Scientist: The target is the TipAS antibiotic-recognition domain-containing protein from Lachnospiraceae: MASKRFEKGSEEWQMFREYWALCQQFWELEDNDEYWEQVIYSTNEFYKKYKENNEIFAKEIALALVDTLDKKSKKEKEP

The starting nanobody, numbered sequentially, is: QVQLVESGGGLVQAGGSLRLSCAASGRTFRYFAAGWFRQAPGKEREFVAAISSSGGSTYYADSVKGRFTISRDNAKNTVYLQMNSLKPEDTAVYYCAADADLEDPGDEGAYWYWGQGTQVTVSS

Computed backbone of the complex, before any changes:
Amino acid sequence: MASKRFEKGSEEWQMFREYWALCQQFWELEDNDEYWEQVIYSTNEFYKKYKENNEIFAKEIALALVDTLDKKSKKEKEP
Amino acid sequence: QVQLVESGGGLVQAGGSLRLSCAASGRTFRYFAAGWFRQAPGKEREFVAAISSSGGSTYYADSVKGRFTISRDNAKNTVYLQMNSLKPEDTAVYYCAADADLEDPGDEGAYWYWGQGTQVTVSS
């Protein structure tokens, strides 16, 4: 099975590096509007930046992060 | 994950009114803009109306301006479409959708979440 190496500086490398940073930025949940507004804004900017060449993948991982943070916040607040 | 469920559809005579509701699950919906689209049998899905996350900005297709009003209640996690002066050509399945911003309210590809649809039938 052939694999593809994502070379340093390639679009794929940049996209994963930025996605990693995005995950780290929001991993510690906050219960305020500023936090959630930034989550939606920042993930949408990530998607828009990478959608020209990676629309499907960029949209799926952007959704995955938002949905993950939403689920984490709900789990933490369950009685 | 956000889930959207439309309700309020039905059969109504021309000139009548209906109010559609879109109930959302999850904590993040109030940070999304919301839109309504519709699809008549044999036609492409088309934009109807959109509203910003705060409710401060609204957008309408030309065919519904002055007759339809979009609104939202973020405390109830719900978006509404008030449809007045209904015409037979308004007959369609109406879909609720959520978008991270309203850069292009009519761009279906920009919407992240979609509901299952509710049928509106306007008899002549």

Colleague: All structures and binding outcomes here are computed, not measured.

Scientist: Do Arg30Val and Phe32Trp strengthen the binder's hold? In CDR1, Arg30 forms a salt bridge with target Asp33, and Phe32 rests on target Ile40.

Colleague: No, predicted binding stays roughly level, so the parent sequence stands. Trp32 still covers Ile40, while Val30 loses the bridge, which may be dispensable.

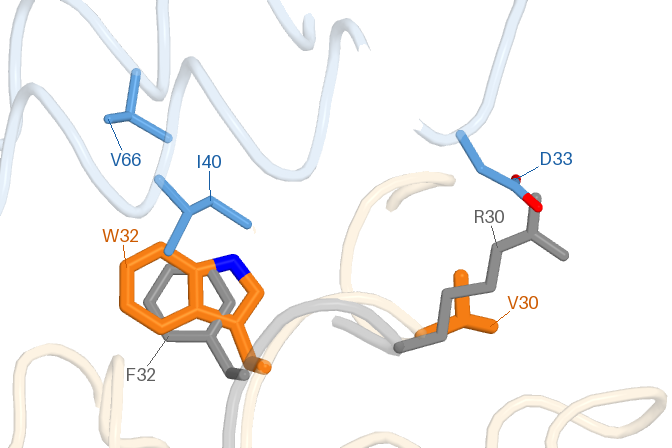
Phe32Trp and Arg30Val near target Asp33 and Ile40, with old side chains gray, new ones orange and target residues blue. Each close-up shows one of several predicted models, with close polar atoms joined by dashes; the text goes by what most predictions agree on, which may be fewer bonds.

Scientist: How would Thr28Ile, Tyr31Trp and Trp112Tyr change engagement? Thr28 touches target Trp36 and Asp70. Tyr31 hydrogen-bonds to target Asp33 and lies against Trp36 and Glu37. In CDR3, Trp112 covers target Thr43, Asn44, Ala62 and Leu63.

Colleague: Modelled engagement weakens sharply. No reliable binding arrangement emerges, so contacts cannot explain why.

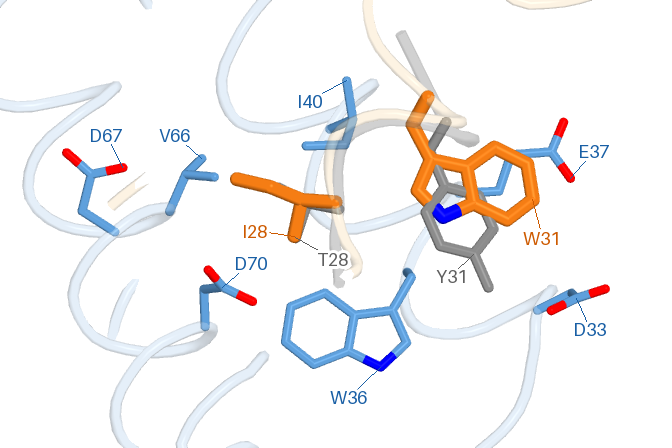
Tyr31Trp and Thr28Ile near target Asp33, Trp36 and Asp70.

Scientist: Is a variant with Phe32Met and Tyr111Lys likely to gain or lose affinity? Phe32 meets target Ile40, and Tyr111's backbone hydrogen-bonds to target Lys59.

Colleague: It is predicted to gain, and becomes the parent sequence. Both contacts persist and Trp112 actually touches less of the target, leaving the gain unexplained.

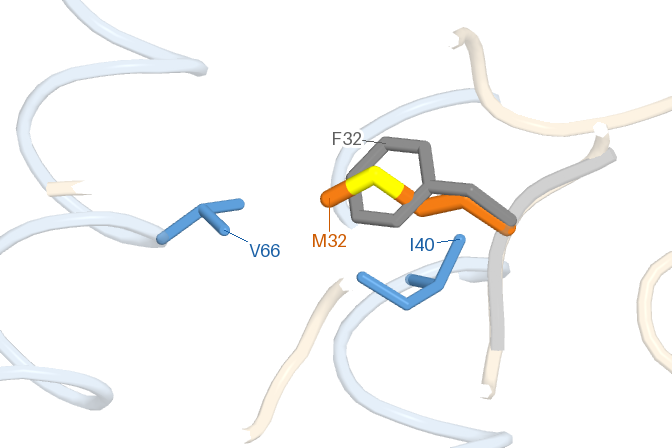
Phe32Met near target Ile40 and Val66.

Scientist: Do Thr28Ile, Met32Tyr and Gly109Ser raise affinity? Thr28 now hydrogen-bonds to target Asp70 and touches Trp36, Ile40 and Val66. Met32 meets target Ile40, and Gly109's backbone binds target Lys59.

Colleague: Yes, predicted affinity improves, and all three carry forward. Ile28 lies against Trp36 and Asp70, and Tyr32 keeps Ile40. Ser109 adds hydrogen bonds to target Lys51 and, through its backbone, Tyr47. These may anchor CDR3, though no edit is tested alone.

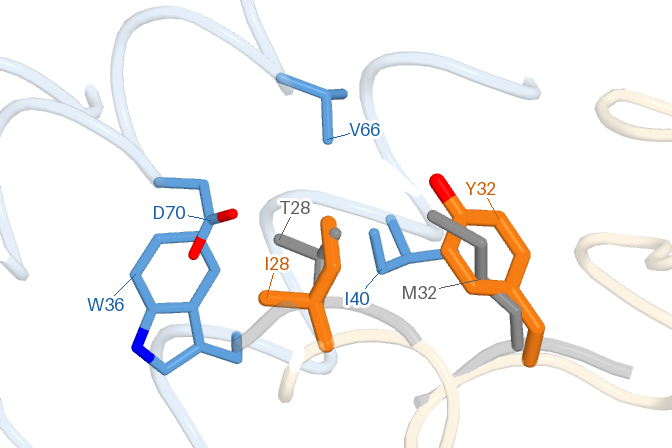
Thr28Ile and Met32Tyr near target Trp36, Ile40 and Asp70.

Scientist: Do Glu103Asp and Ala110Met tighten the hold? Glu103 pairs with target Lys48, while Ala110 makes no lasting contact.

Colleague: Yes, computed binding strengthens, and both join the parent sequence. Asp103 keeps the salt bridge, and Met110 reaches target Tyr47, Lys48 and Lys51. Its long, nonpolar side chain plausibly suits the ring and the lysines' hydrocarbon stems.

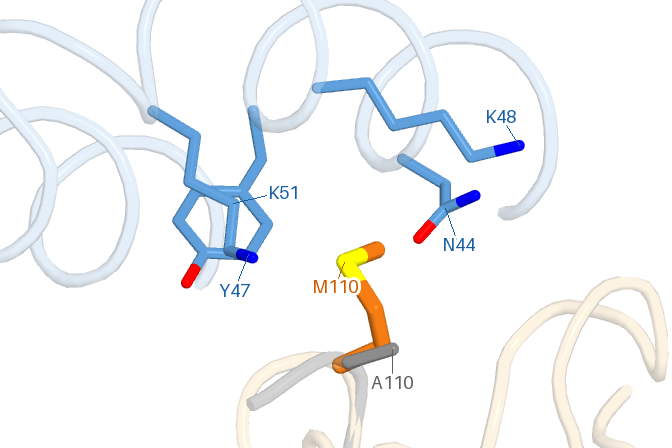
Ala110Met near target Tyr47, Lys48 and Lys51.

Scientist: What do Ala100Phe and Asp101Asn do to engagement? Ala100 touches target Asn44. Asp101 hydrogen-bonds to that residue and pairs with target Lys48, despite nearby Glu45.

Colleague: They weaken it greatly in the model. Phe100 reaches target Ile40, Tyr41 and Asn44, but Asn101 loses its contacts. The missing charge or the added bulk could be responsible.

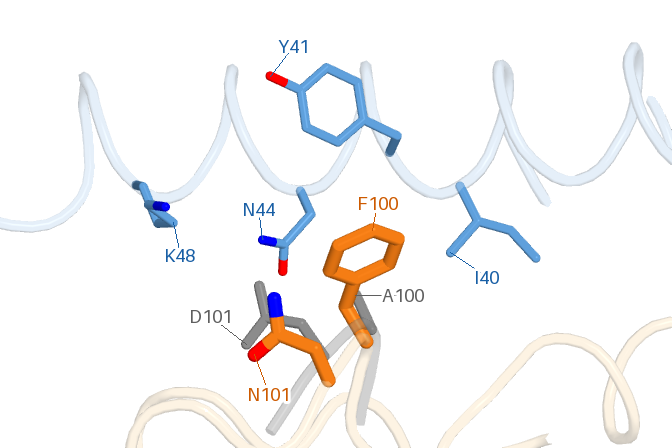
Ala100Phe and Asp101Asn near target Ile40, Asn44 and Lys48.

Scientist: Would Asp99Leu with Lys111Tyr gain or lose affinity? Asp99 has no stable target contact, and Lys111's backbone binds target Lys59.

Colleague: A gain is predicted, so both are kept. Leu99 stays off the target and Tyr111 makes the same backbone bond, so the contacts offer no explanation.

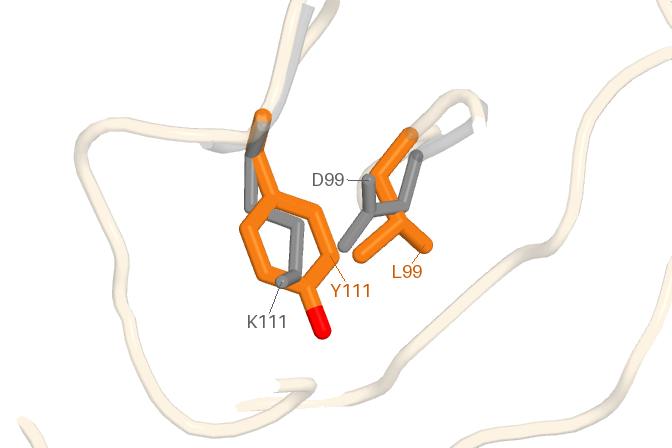
Lys111Tyr and Asp99Leu, with no target residue close enough to draw.

Scientist: Are Tyr31Phe and Asp107Ser affinity-raising edits? Tyr31 hydrogen-bonds to target Asp33 and nestles against Trp36, Glu37 and Ile40. Asp107 grazes target Lys51.

Colleague: No, expected affinity is about unchanged, and the parent sequence stays. Ser107 makes no lasting contact. Phe31 loses the hydrogen bond but keeps the packing, suggesting that the ring matters more than the hydroxyl.

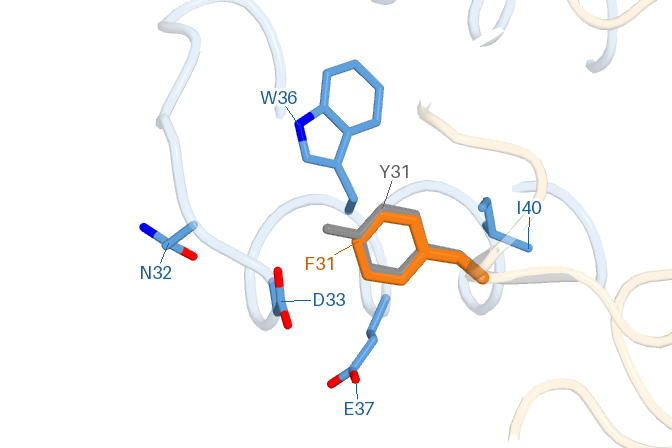
Tyr31Phe near target Asp33, Trp36, Glu37 and Ile40.

Scientist: Do Arg27Pro, Ser109Gly and Tyr111Arg strengthen binding? Arg27 hydrogen-bonds to target Ser73, near the like-charged Lys77. Ser109 binds target Tyr47, Lys51 and Lys59, and Tyr111's backbone also holds Lys59.

Colleague: No, predicted binding gets much weaker. Pro27 only brushes target Asp70 and Lys74. Arg111 keeps its backbone bond, but Gly109 retains only Lys59. Losing hydrogen bonds in both loops may loosen the fit.

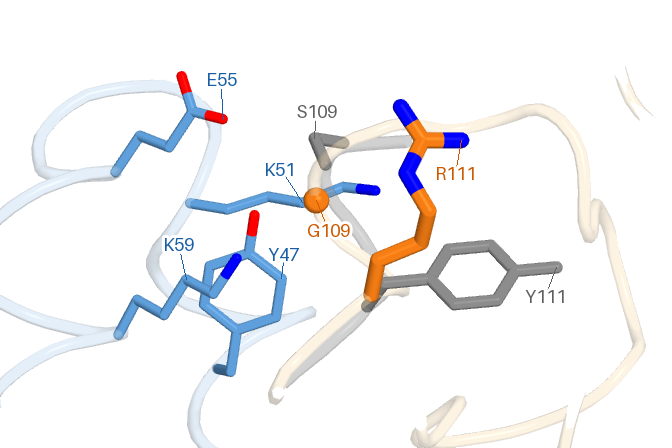
Ser109Gly and Tyr111Arg near target Tyr47, Lys51 and Lys59.

Scientist: How does engagement respond to Arg30Ser and Tyr31Arg? Both old residues bind target Asp33, with Tyr31 also against Trp36, Glu37 and Ile40.

Colleague: The predicted weakening is large. Ser30 loses contact, while Arg31 takes over the salt bridge but leaves Glu37. Since an earlier variant tolerates losing Arg30, the missing ring is the likelier cause.

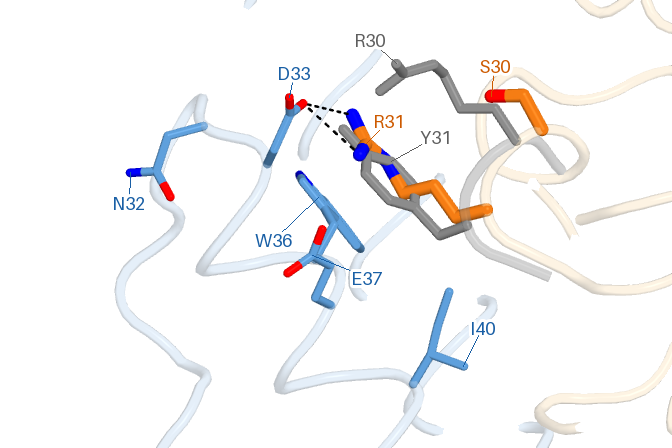
Tyr31Arg and Arg30Ser near target Asp33, Trp36 and Glu37.

Scientist: Is affinity likely to rise or fall with Tyr32Asn and Ser109Asn? Tyr32 covers target Ile40, and Ser109's hydroxyl binds target Lys51.

Colleague: It is expected to fall steeply. Asn32 hardly reaches Ile40, Asn109 trades Lys51 for target Glu55, and binder Asp101 loses its salt bridge. A small polar residue probably covers isoleucine poorly, though either edit could contribute.

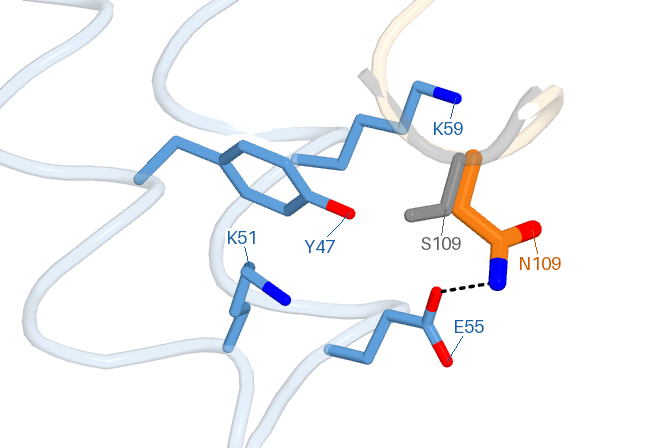
Ser109Asn near target Tyr47, Lys51, Glu55 and Lys59.

Scientist: Do Ile28Thr and Tyr113Val improve affinity? Ile28 touches target Trp36 and Asp70. Tyr113 rests on target Leu63 and hydrogen-bonds to Asp67.

Colleague: No, they greatly reduce predicted affinity. Thr28 keeps those contacts and adds target Val66, but Val113 cannot bond to Asp67. Binder Met110 and Trp112 also leave target Tyr47, so CDR3 may sit less well.

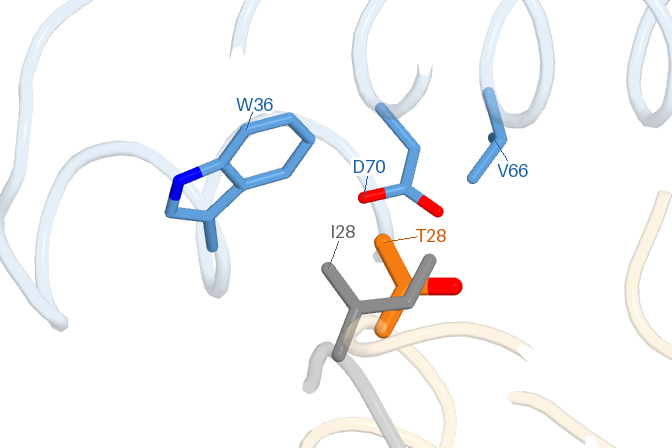
Ile28Thr near target Trp36, Val66 and Asp70.

Scientist: Do Tyr31Glu and Ser109Met firm up the hold? Tyr31 lies against target Asp33 and Glu37, and Ser109 binds target Lys51.

Colleague: No, modelled binding is far weaker. Glu31 puts a negative charge beside two acids, which probably repel it. Met109 keeps the backbone bonds and touches target Glu55, but loses Lys51.

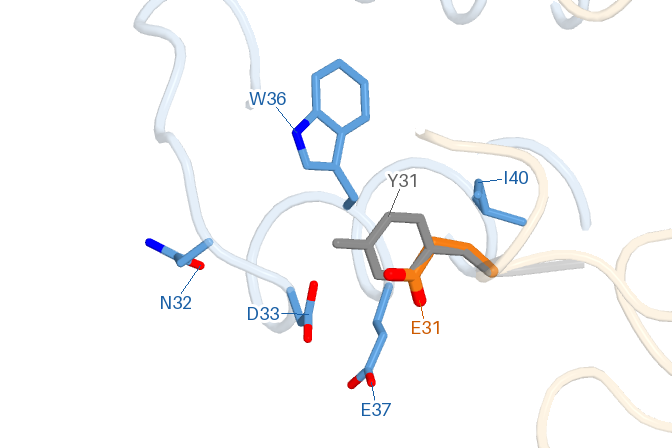
Tyr31Glu near target Asp33, Trp36 and Glu37.

Scientist: How would Tyr31Lys and Trp112Tyr affect engagement? Tyr31 occupies the patch around target Trp36. Trp112 hydrogen-bonds to target Asn44 and spans Tyr47, Lys59, Ala62 and Leu63.

Colleague: They weaken predicted engagement. Lys31 pairs with target Asp33, which binder Arg30 releases, but loses Trp36 and Glu37. Tyr112 keeps most contacts except Ala62. Reduced packing at either position could explain it.

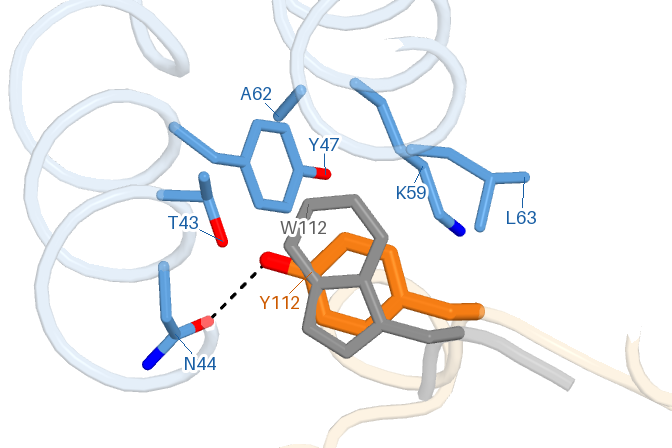
Trp112Tyr near target Asn44, Tyr47, Ala62 and Leu63.

Scientist: Would Arg27Phe with Tyr31Asn gain or lose affinity? Arg27 binds target Ser73, and Tyr31 sits against target Asp33 and Trp36.

Colleague: A large loss is predicted. The binder finds no dependable placement, so there are no contacts to interpret.

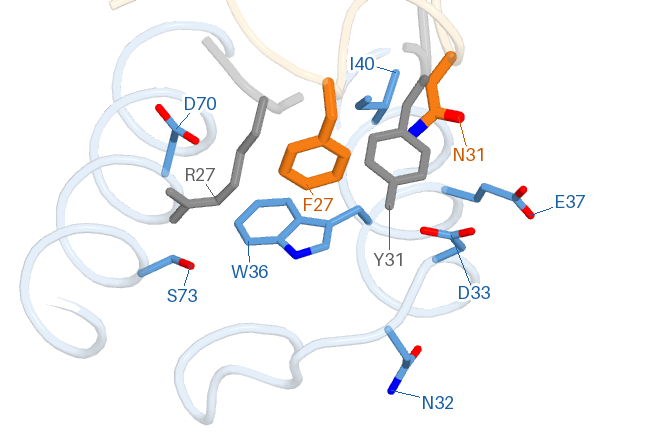
Tyr31Asn and Arg27Phe near target Asp33, Trp36 and Ser73.

Scientist: Are Tyr31His and Tyr32Trp a gain in affinity? Both tyrosines touch target Ile40, and Tyr31 also contacts Asp33, Trp36 and Glu37.

Colleague: No, computed affinity drops markedly. Trp32 keeps Ile40, while His31 loses Glu37 and the hydrogen bond to Asp33. Trp32 is tolerated in an earlier variant, so histidine's smaller, more polar ring seems the likelier cause.

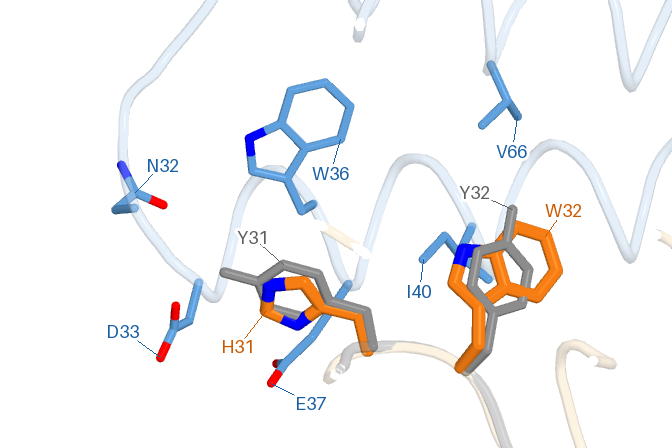
Tyr31His and Tyr32Trp near target Asp33, Glu37 and Ile40.

Scientist: Do Arg27His and Ile28Trp strengthen the hold? Arg27 hydrogen-bonds to target Ser73, and Ile28 meets target Trp36 and Asp70.

Colleague: No, predicted binding weakens considerably. Trp28 adds a hydrogen bond to Asp70, but His27 loses contact and binder Trp112 leaves target Tyr47 and Lys59. The edits may shift the whole binder.

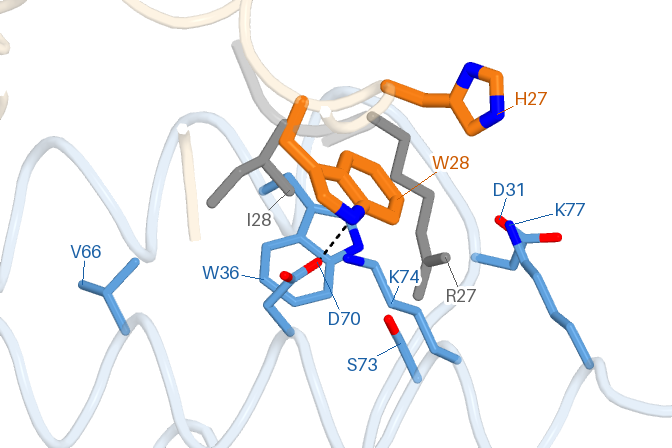
Ile28Trp and Arg27His near target Trp36, Asp70 and Ser73.

Scientist: Which design is best overall?

Colleague: The one carrying Thr28Ile, Phe32Tyr, Asp99Leu, Glu103Asp, Gly109Ser and Ala110Met, with Tyr111 restored. It is predicted to bind far better than the start, with a confidently modelled interface: QVQLVESGGGLVQAGGSLRLSCAASGRIFRYYAAGWFRQAPGKEREFVAAISSSGGSTYYADSVKGRFTISRDNAKNTVYLQMNSLKPEDTAVYYCAALADLDDPGDESMYWYWGQGTQVTVSS

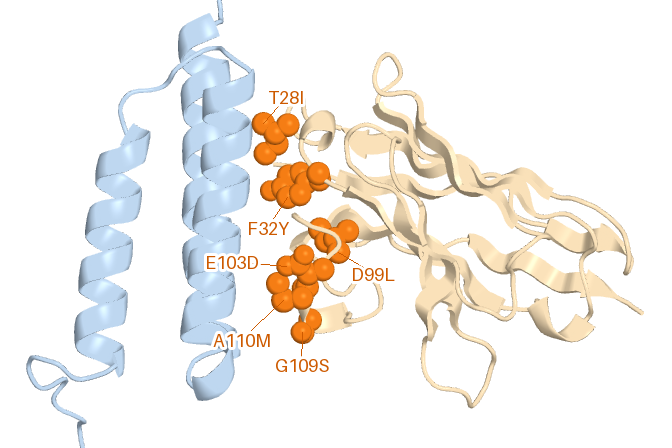
The final complex, target pale blue and binder pale orange, with side chains that differ from the start as orange spheres.

Scientist: What does this target want from a binder?

Colleague: Its mostly helical surface engages CDR1 and CDR3. In CDR1, the predictions favor tyrosine or phenylalanine at 31 against target Trp36 and its neighbors, a sizeable hydrophobic or aromatic residue at 32 over target Ile40, and keeping Arg27 and Ile28.

In CDR3, they favor acids at 101 and 103 facing target Lys48, Ser109 bonding to target Lys51, and Met110 against target Tyr47. Trp112 and Tyr113 cover target Leu63 and hydrogen-bond to Asn44 and Asp67, respectively.

They disfavor variants with tryptophan or charged or small polar residues at 31, asparagine at 32, a replacement for Ser109, a shortened side chain at 113, or bulk at 100 with a neutral 101. Because the edits always come in groups, each single-position preference remains an inference.